# Mutating an antibody against an HMA domain-containing protein

The target was an HMA domain-containing protein from the Terrabacteria group, possibly a single domain of it, and the binder was an antibody Fv.

Target sequence: MKQVTLKIDGMKCGMCEAHINDNVRHLDGIKKVSSSHIKGTCQIVCEDNVSIEDIKGAITKDGYHVLDEESSPYEKKGLFARIFKK

Starting antibody: VH: QVQLVQSGAEVKKPGASVKVSCKASGYTFTDYFIHWVRQAPGQGLEWMGYINIRNGILKYNEKFKGKATMTSDTSASTAYMELSSLRSDDTAVYYCARPGGPPGTYFAYWGQGTTVTVSS VL: DIVMTQSPSTLSASVGDRVTITCKASQSVENSLAWYQQKPGKAPKLLISDATTLQSGVPSRFSGSGSGTEFTLTISSLQPDDFATYFCQQPYGVPATFGQGTKLEIK

Co-folded model of the target and the binder:
Amino acid sequence: MKQVTLKIDGMKCGMCEAHINDNVRHLDGIKKVSSSHIKGTCQIVCEDNVSIEDIKGAITKDGYHVLDEESSPYEKKGLFARIFKK
Amino acid sequence: QVQLVQSGAEVKKPGASVKVSCKASGYTFTDYFIHWVRQAPGQGLEWMGYINIRNGILKYNEKFKGKATMTSDTSASTAYMELSSLRSDDTAVYYCARPGGPPGTYFAYWGQGTTVTVSS
Amino acid sequence: DIVMTQSPSTLSASVGDRVTITCKASQSVENSLAWYQQKPGKAPKLLISDATTLQSGVPSRFSGSGSGTEFTLTISSLQPDDFATYFCQQPYGVPATFGQGTKLEIK
């Protein structure tokens, strides 16, 4: 599995986080998704074959802008452990 | 000009269901979410949830899960909300609303409201 | 859920008065706050978004201020058309929530 982190412009509150999470979660192969309007990021754990362009499309089609992307192999105690422990 | 026109008032008995329609015009229907908001007599406004018209993805306020079902028909530019197993405390005015921009959280446009009255 | 509490519940005022309505959030909503006006039998009308941004077509006598947990709507010189109920709303959390309303009545 892989971990994708997107930087997003236009996400101003928790309702915006919900919009983005729901759209991304609808894609096949998504395991976890978390968005933070404070950090301006969306973090995704997904199967290796999930297209980052499809993830970006799910976000941008509703009027948000993706500014940057990072992808790495998924580590069980990585960024998602810090996000979801709260 | 953006318009949301809702179906007419309904009087129902407890246990029945009702389906409220919200016909959109003056904009590209699939570009915006439709939200539903209710207003019970003597109470304020309650957000019920939204439907992303572009892809059909739903978010319900937990309070209304199992009570409300939101759908849409993109060929008719119409959103729907069905209330099931009606009780007297479902008596309210039900509004559809649209945000001002594609990503938006404030309701710039509202339907005229549909009064649903549940009485025995 | 984030609770929005408005005060006062009812306000009596005269044409020409300056009135202030307040909205308090149970936790910070940053600047994610809207104000709506509602007249009897009508849908709400969006007046102000993002705490301070006046919507197109809304008279300049309306203004919003505040951030975090405390917000105000001010009408600088009350007009006959302004007698209505006013609601604040936050979309910062899920669910979005509204204040219970402030009814502005003619004295």

The site included helical target residues between Gly14 and His26 and between Ala58 and Asp62, along with loop residues such as Lys12, Cys13, His37, Gly63 and Tyr64. At the start, heavy CDR-H2 faced the helices, heavy CDR-H3 reached target Cys13, Met15, Gly63 and Tyr64, and light CDR-L3 ran along target Cys13 to Met15.

All structures and outcomes here came from computation, and no affinity was measured. Each variant was compared with the baseline, the best design up to that point. Numbering is sequential along each chain, and antibody residues are marked heavy or light.

## Variant 1: heavy Pro103Lys and light Tyr92Trp

Heavy Pro103 in CDR-H3 rested on target Gly63 and Tyr64. Light Tyr92 in CDR-L3 lay against target Cys13 and His37 and shared a backbone hydrogen bond with Gly14. The variant was predicted to bind worse. It gave no reliable bound structure, so the effects of the new charge and the larger ring could not be traced.

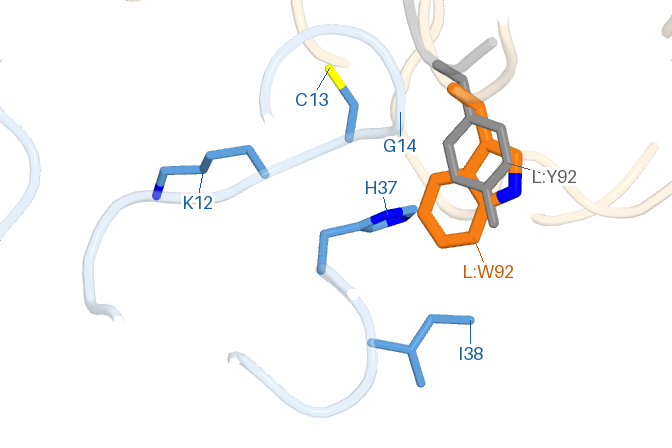
Light Tyr92Trp, with the old side chain in gray, the new one in orange, and target residues including Cys13, Gly14 and His37 in blue. Dashes in these pictures mark polar contacts in a single prediction; only those that persist from model to model count as bonds in the text.

## Variant 2: heavy Ile57Arg and light Asp50Arg

Heavy Ile57 in CDR-H2 covered target Asp22, Asn23 and His26, while light Asp50 in CDR-L2 grazed target Lys12. Introducing both arginines was expected to reduce affinity sharply. The binding geometry was uncertain, but repulsion between light Arg50 and target Lys12 may have contributed.

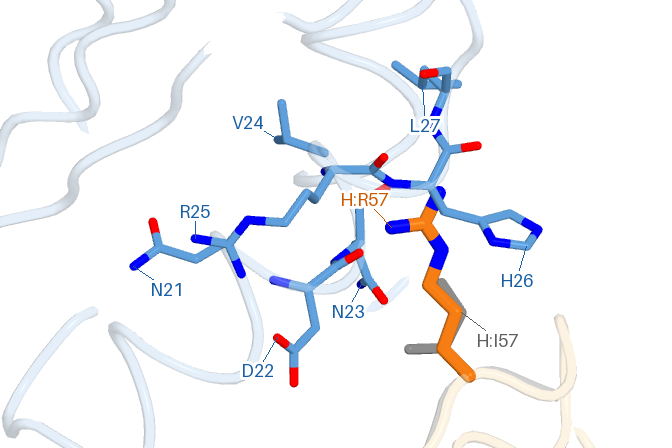
Heavy Ile57Arg, overlaid on the baseline's pose, near target Asp22, Asn23 and His26.

## Variant 3: heavy Leu58Met and light Ser32Asp

Heavy Leu58 in CDR-H2 made marginal contact with target Asp22, as light Ser32 in CDR-L1 did with target Lys12 and Cys13. This pair was predicted to bind far worse. No dependable model emerged to explain the loss, though partly burying an acid beside target Cys13 could have been costly.

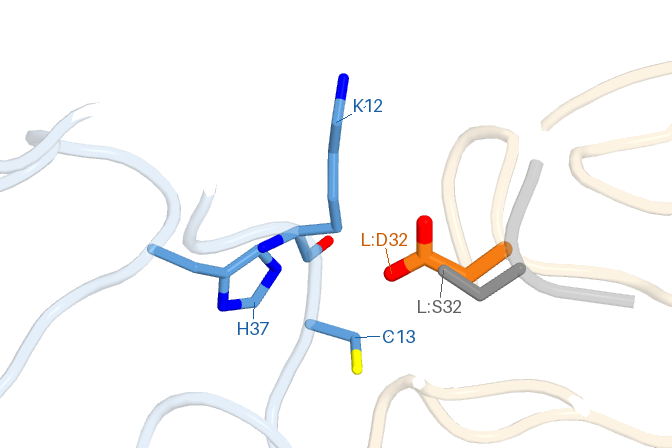
Light Ser32Asp beside target Lys12, Cys13 and His37.

## Variant 4: heavy Lys59Tyr and heavy Pro103Tyr

Heavy Lys59 in CDR-H2 touched target Ala18 and formed a salt bridge with Asp22, and heavy Pro103 sat on target Gly63 and Tyr64. The tyrosines were expected to reduce affinity greatly. Their placement was unresolved, but tyrosine cannot form a salt bridge, which offered one likely cause.

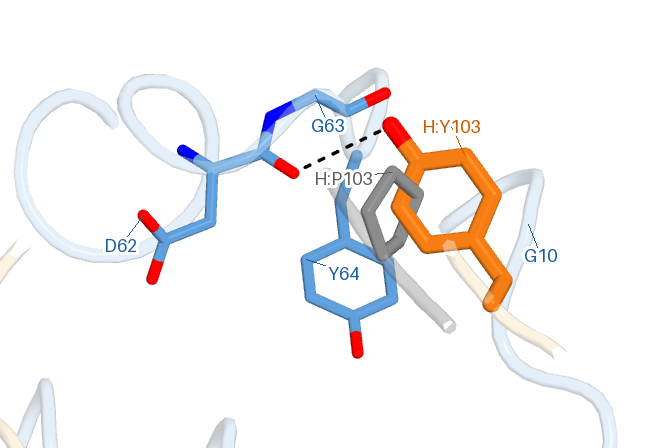
Heavy Pro103Tyr with target Gly10, Asp62, Gly63 and Tyr64.

## Variant 5: heavy Pro103Ala

This time heavy Pro103, against target Gly63 and Tyr64, was changed alone. The alanine variant was predicted to bind worse and could not be placed reliably on the target. Alanine offers less surface than proline and restrains a loop less, and either difference might have mattered.

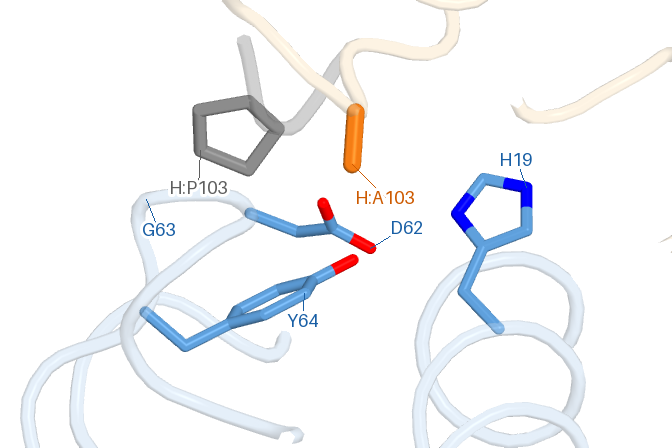
Heavy Pro103Ala near target His19, Asp62, Gly63 and Tyr64.

## Variant 6: heavy Arg54Trp

Heavy Arg54 in CDR-H2 formed a salt bridge with target Asp62 but also lay against the similarly charged Lys61. Tryptophan was expected to reduce affinity. Although the new contacts were uncertain, the result suggested that the salt bridge was worth more than relief from the neighboring positive charge.

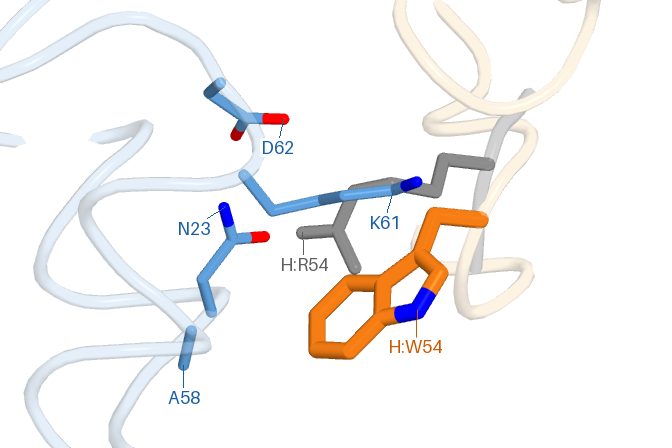
Heavy Arg54Trp among target Asn23, Ala58, Lys61 and Asp62.

## Variant 7: heavy Phe33Gln and heavy Pro103Tyr

Heavy Phe33 in CDR-H1 pressed against target His19 and Asp62, and heavy Pro103 against target Gly63 and Tyr64. The combination was predicted to bind much worse, with no trustworthy bound model. Lost aromatic packing at heavy 33 or excess bulk at heavy 103 could have been responsible.

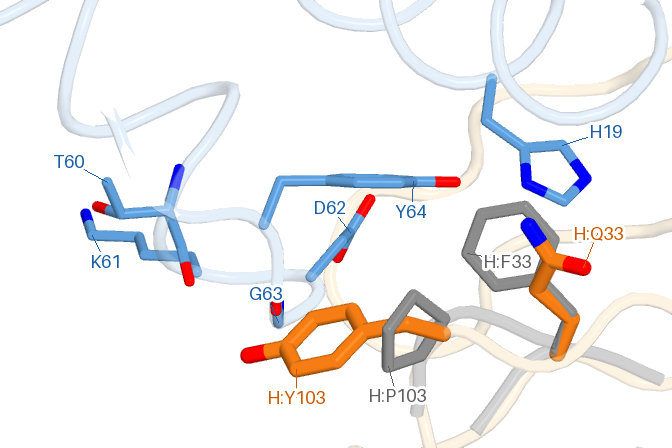
Heavy Pro103Tyr and Phe33Gln, overlaid on the baseline's pose, near target His19, Asp62, Gly63 and Tyr64.

## Variant 8: heavy Asn52Gln and light Ser32Asp

Heavy Asn52 in CDR-H2 hydrogen-bonded to target Asn23 and Asp62, while light Ser32 skimmed target Lys12 and Cys13. Together the mutations were expected to reduce affinity severely, and the complex was poorly defined. A longer amide may have overshot its partners, but the aspartate shared with variant 3 was also suspect.

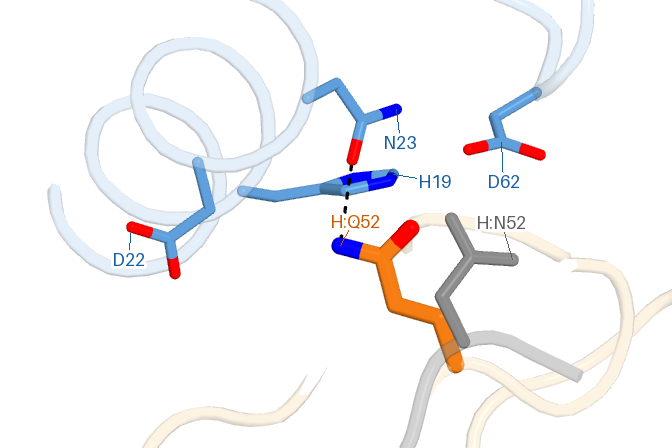
Heavy Asn52Gln with target His19, Asp22, Asn23 and Asp62.

## Variant 9: heavy Phe33Val and heavy Asn55Leu

Heavy Phe33 contacted target His19 and Asp62, and heavy Asn55 in CDR-H2 hydrogen-bonded to target Asn23. The variant was predicted to bind far worse. Without a firm structure, chemistry supplied only possibilities: valine lacks the ring's reach, and leucine's side chain cannot hydrogen-bond.

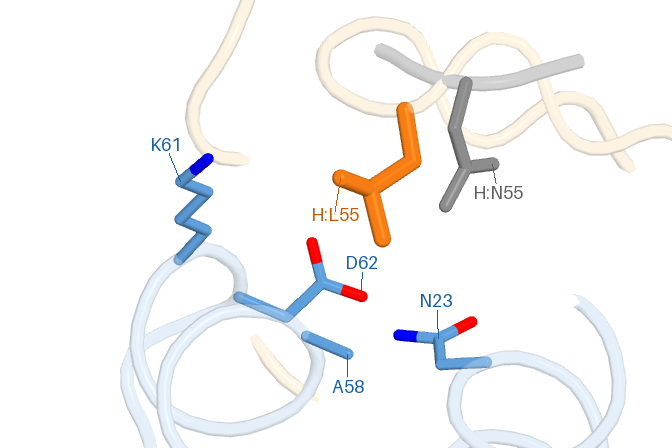
Heavy Asn55Leu near target Asn23, Ala58, Lys61 and Asp62.

## Variant 10: heavy Pro103Ile and light Tyr92Gln

Heavy Pro103 met target Gly63 and Tyr64, while light Tyr92 leaned on target Cys13 and His37 and bonded to the Gly14 backbone. This pair was predicted to bind far better and became the baseline.

Heavy Ile103 kept proline's contacts and also reached target Gly10. Light Gln92 retained the contacts with target Cys13 and Gly14 and now hydrogen-bonded to His37. Wider nonpolar coverage, a polar partner for the histidine, or both probably helped. The gain came although heavy Phe33, Tyr50 and Asn52 lost contacts with target Asp62, His19 and Asn23, respectively.

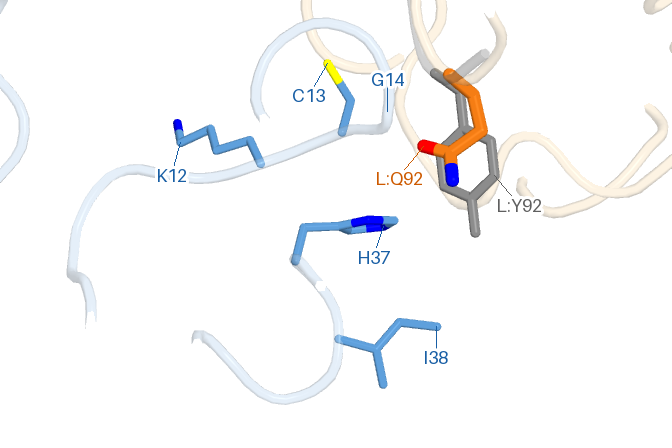
Light Tyr92Gln beside target Cys13, Gly14 and His37.

## Variant 11: heavy Phe33Tyr and heavy Ile103Ser

Heavy Phe33 now rested on target His19 alone, and heavy Ile103 spanned target Gly10, Gly63 and Tyr64. The mutations were expected to leave affinity about the same and were not kept.

Heavy Tyr33 added packing against target Asp62 and hydrogen bonds to Asn23 and Asp62. Heavy Ser103 gave up target Gly10 and Gly63 but made a backbone hydrogen bond with Asp62. A gain at one position may have canceled a loss at the other.

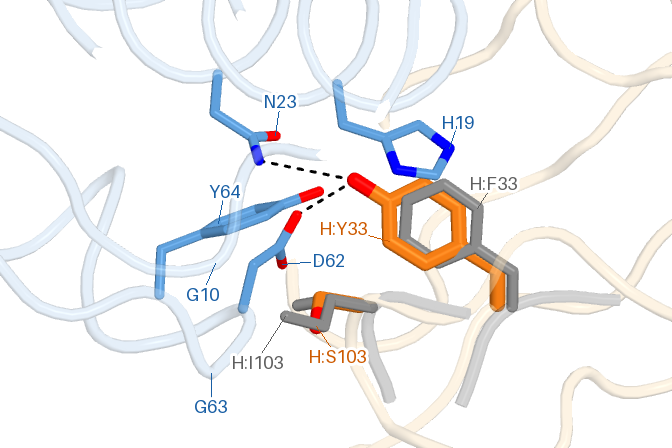
Heavy Ile103Ser and Phe33Tyr with target Gly10, His19, Asn23, Asp62 and Tyr64.

## Variant 12: light Ser32Gly and light Gly93Arg

Light Ser32 brushed target Lys12 and Cys13, and light Gly93 in CDR-L3 just reached target Met15. The variant was predicted to bind much worse. Neither new residue held a steady target contact. The baseline's salt bridge from light Asp50 to target Lys12 also vanished, as did the packing of light Pro91 on target Cys13, suggesting that the light-chain loops had shifted.

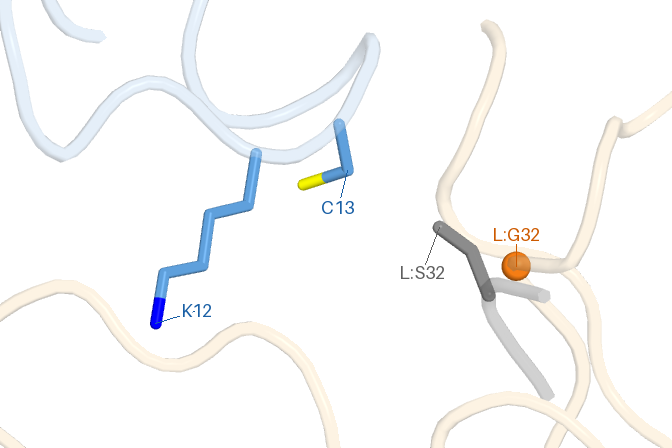
Light Ser32Gly next to target Lys12 and Cys13.

## Variant 13: light Glu30Gln

Light Glu30 in CDR-L1 lay against target His37 and hydrogen-bonded to it. The change to an amide was expected to reduce affinity greatly.

Light Gln30 kept the hydrogen bond but packed against target Ile38 instead. Light Asp50 lost its salt bridge to target Lys12, and light Gln92 its contact with target Cys13. Because glutamate and glutamine are close in size, the negative charge probably mattered, perhaps by settling this region near target Lys12.

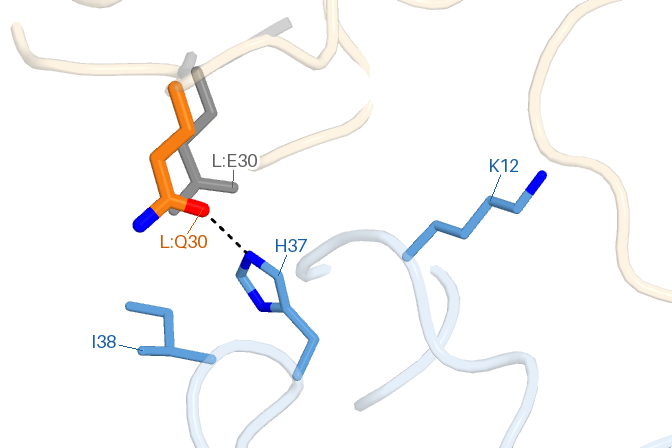
Light Glu30Gln with target Lys12, His37 and Ile38.

## Variant 14: heavy Asn55Thr and heavy Thr105Ser

Heavy Asn55 hydrogen-bonded to target Asn23, while heavy Thr105 in CDR-H3 sat against target Cys13 and Met15. With both replaced, the antibody was predicted to bind far worse. Its placement was unreliable, but shorter reach at heavy 55 and a missing methyl group at heavy 105 were plausible causes.

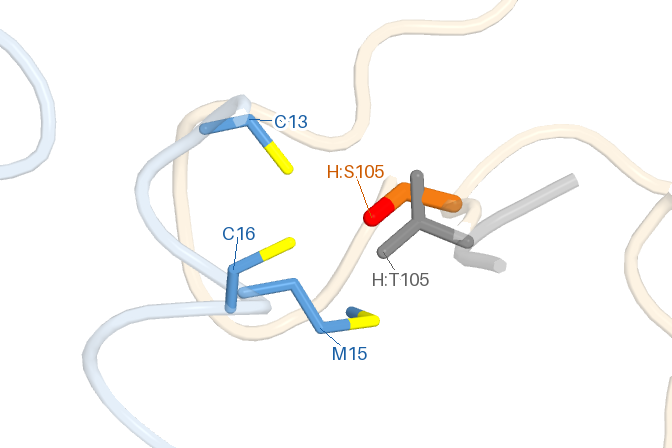
Heavy Thr105Ser near target Cys13, Met15 and Cys16.

## Variant 15: heavy Ile103Ala

Heavy Ile103 covered target Gly10, Gly63 and Tyr64. Trimming it to alanine was expected to reduce affinity sharply. Of those contacts only Tyr64 remained, alongside a new backbone hydrogen bond to target His19, and heavy Tyr50 traded target Met15 for His19. This isolated mutation suggested that isoleucine's nonpolar bulk was worth more than the added bond.

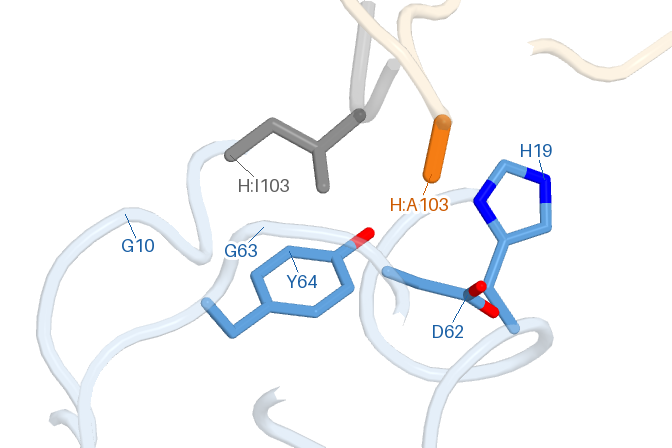
Heavy Ile103Ala among target Gly10, His19, Gly63 and Tyr64.

## Variant 16: heavy Ile57Ala and light Gly93Lys

Heavy Ile57 lay across target Asp22, Asn23 and His26, and light Gly93 grazed target Met15. The variant was predicted to bind much worse. Heavy Ala57 reached only target Asp22, and light Lys93 found no stable partner. Heavy Lys59 also left target Ala18 and approached the positive Arg25. Thinner packing and charge repulsion may both have contributed.

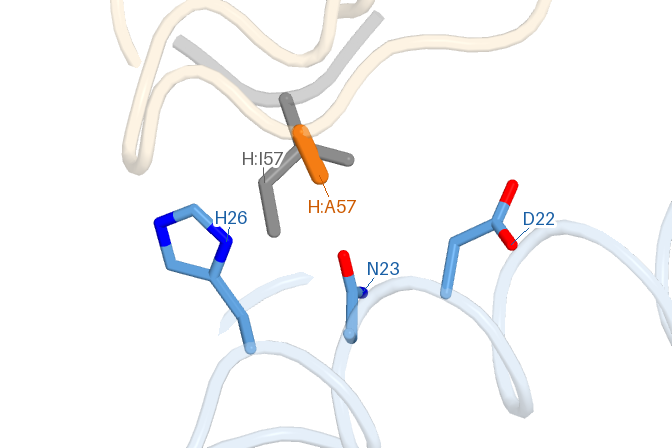
Heavy Ile57Ala beside target Asp22, Asn23 and His26.

## Variant 17: heavy Thr105Val and light Ser32Ile

Heavy Thr105 contacted target Cys13 and Met15, while light Ser32 only skimmed target Lys12 and Cys13. These mutations were expected to enhance affinity, and both entered the baseline.

Heavy Val105 kept threonine's contacts, and light Ile32 packed against target Cys13, which light Pro91 no longer did. Heavy Arg54 and light Gln92 gained hydrogen bonds to the backbones of target Lys61 and Gly14, respectively. The sulfur-containing patch likely suited nonpolar neighbors, though neither mutation was tested alone.

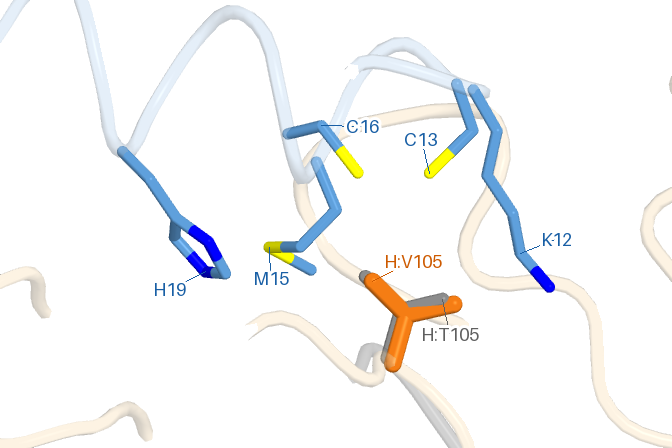
Heavy Thr105Val near target Cys13, Met15 and Cys16.

## Variant 18: heavy Phe33Tyr

Heavy Phe33 rested on target His19. With tyrosine there, the antibody was predicted to bind better and became the baseline.

Heavy Tyr33 packed against target His19 and Asp62 and hydrogen-bonded to Asn23 and Asp62. Heavy Asn52 regained its bond to target Asn23, while heavy Ile57 lost contact with that residue. The hydroxyl apparently completed a polar network without sacrificing the ring, supporting the idea that heavy Ile103Ser had masked this benefit in variant 11.

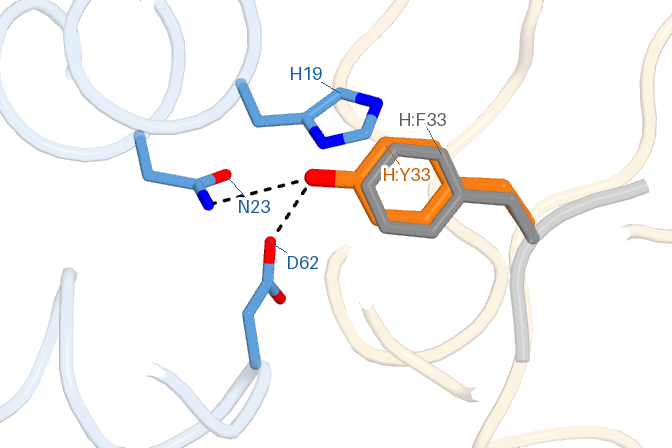
Heavy Phe33Tyr with target His19, Asn23 and Asp62.

## The resulting antibody

Variant 18 was the best design overall, carrying heavy Phe33Tyr, Pro103Ile and Thr105Val with light Ser32Ile and Tyr92Gln. It was predicted to bind far better than the start, through a confidently modelled interface.

Final antibody: VH: QVQLVQSGAEVKKPGASVKVSCKASGYTFTDYYIHWVRQAPGQGLEWMGYINIRNGILKYNEKFKGKATMTSDTSASTAYMELSSLRSDDTAVYYCARPGGPIGVYFAYWGQGTTVTVSS VL: DIVMTQSPSTLSASVGDRVTITCKASQSVENILAWYQQKPGKAPKLLISDATTLQSGVPSRFSGSGSGTEFTLTISSLQPDDFATYFCQQPQGVPATFGQGTKLEIK

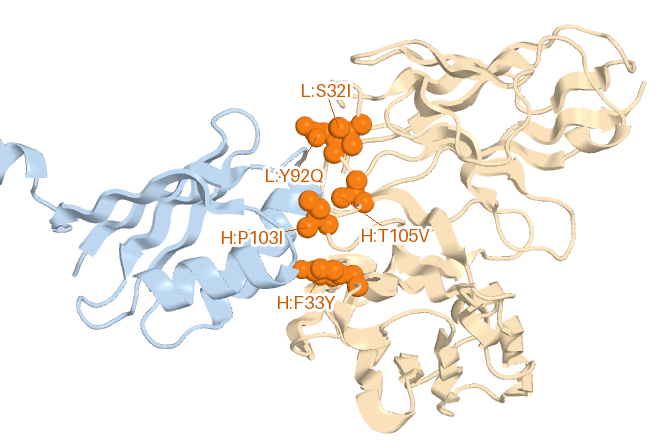
The whole final complex, with the target in pale blue, the antibody in pale orange, and side chains that differ from the start as orange spheres.

## What this target wants from a binder

The predictions favored branched nonpolar side chains in two places: isoleucine at heavy 103 over target Gly10, Gly63 and Tyr64, and the pairing of heavy Val105 with light Ile32 around target Cys13. In the best model, heavy Trp47, Tyr50 and Val105 and light Val94 enclosed target Met15.

Along the helices, they favored tyrosine at heavy 33, with its ring on target His19 and hydrogen bonds to Asn23 and Asp62. They also favored keeping heavy Asn52 and Asn55 as polar partners, heavy Ile57 for packing, and heavy Arg54 and Lys59 for salt bridges to target Asp62 and Asp22. Near target Lys12 and His37, the preferred arrangement combined acidic light Glu30 and Asp50 with polar light Gln92.

The predictions argued most directly against alanine at heavy 103, tryptophan at heavy 54 and a neutral amide at light 30. Tyrosine at heavy 103, nonaromatic residues at heavy 33, aspartate at light 32 and long basic side chains at light 93 were also disfavored, although each was tried only alongside another mutation.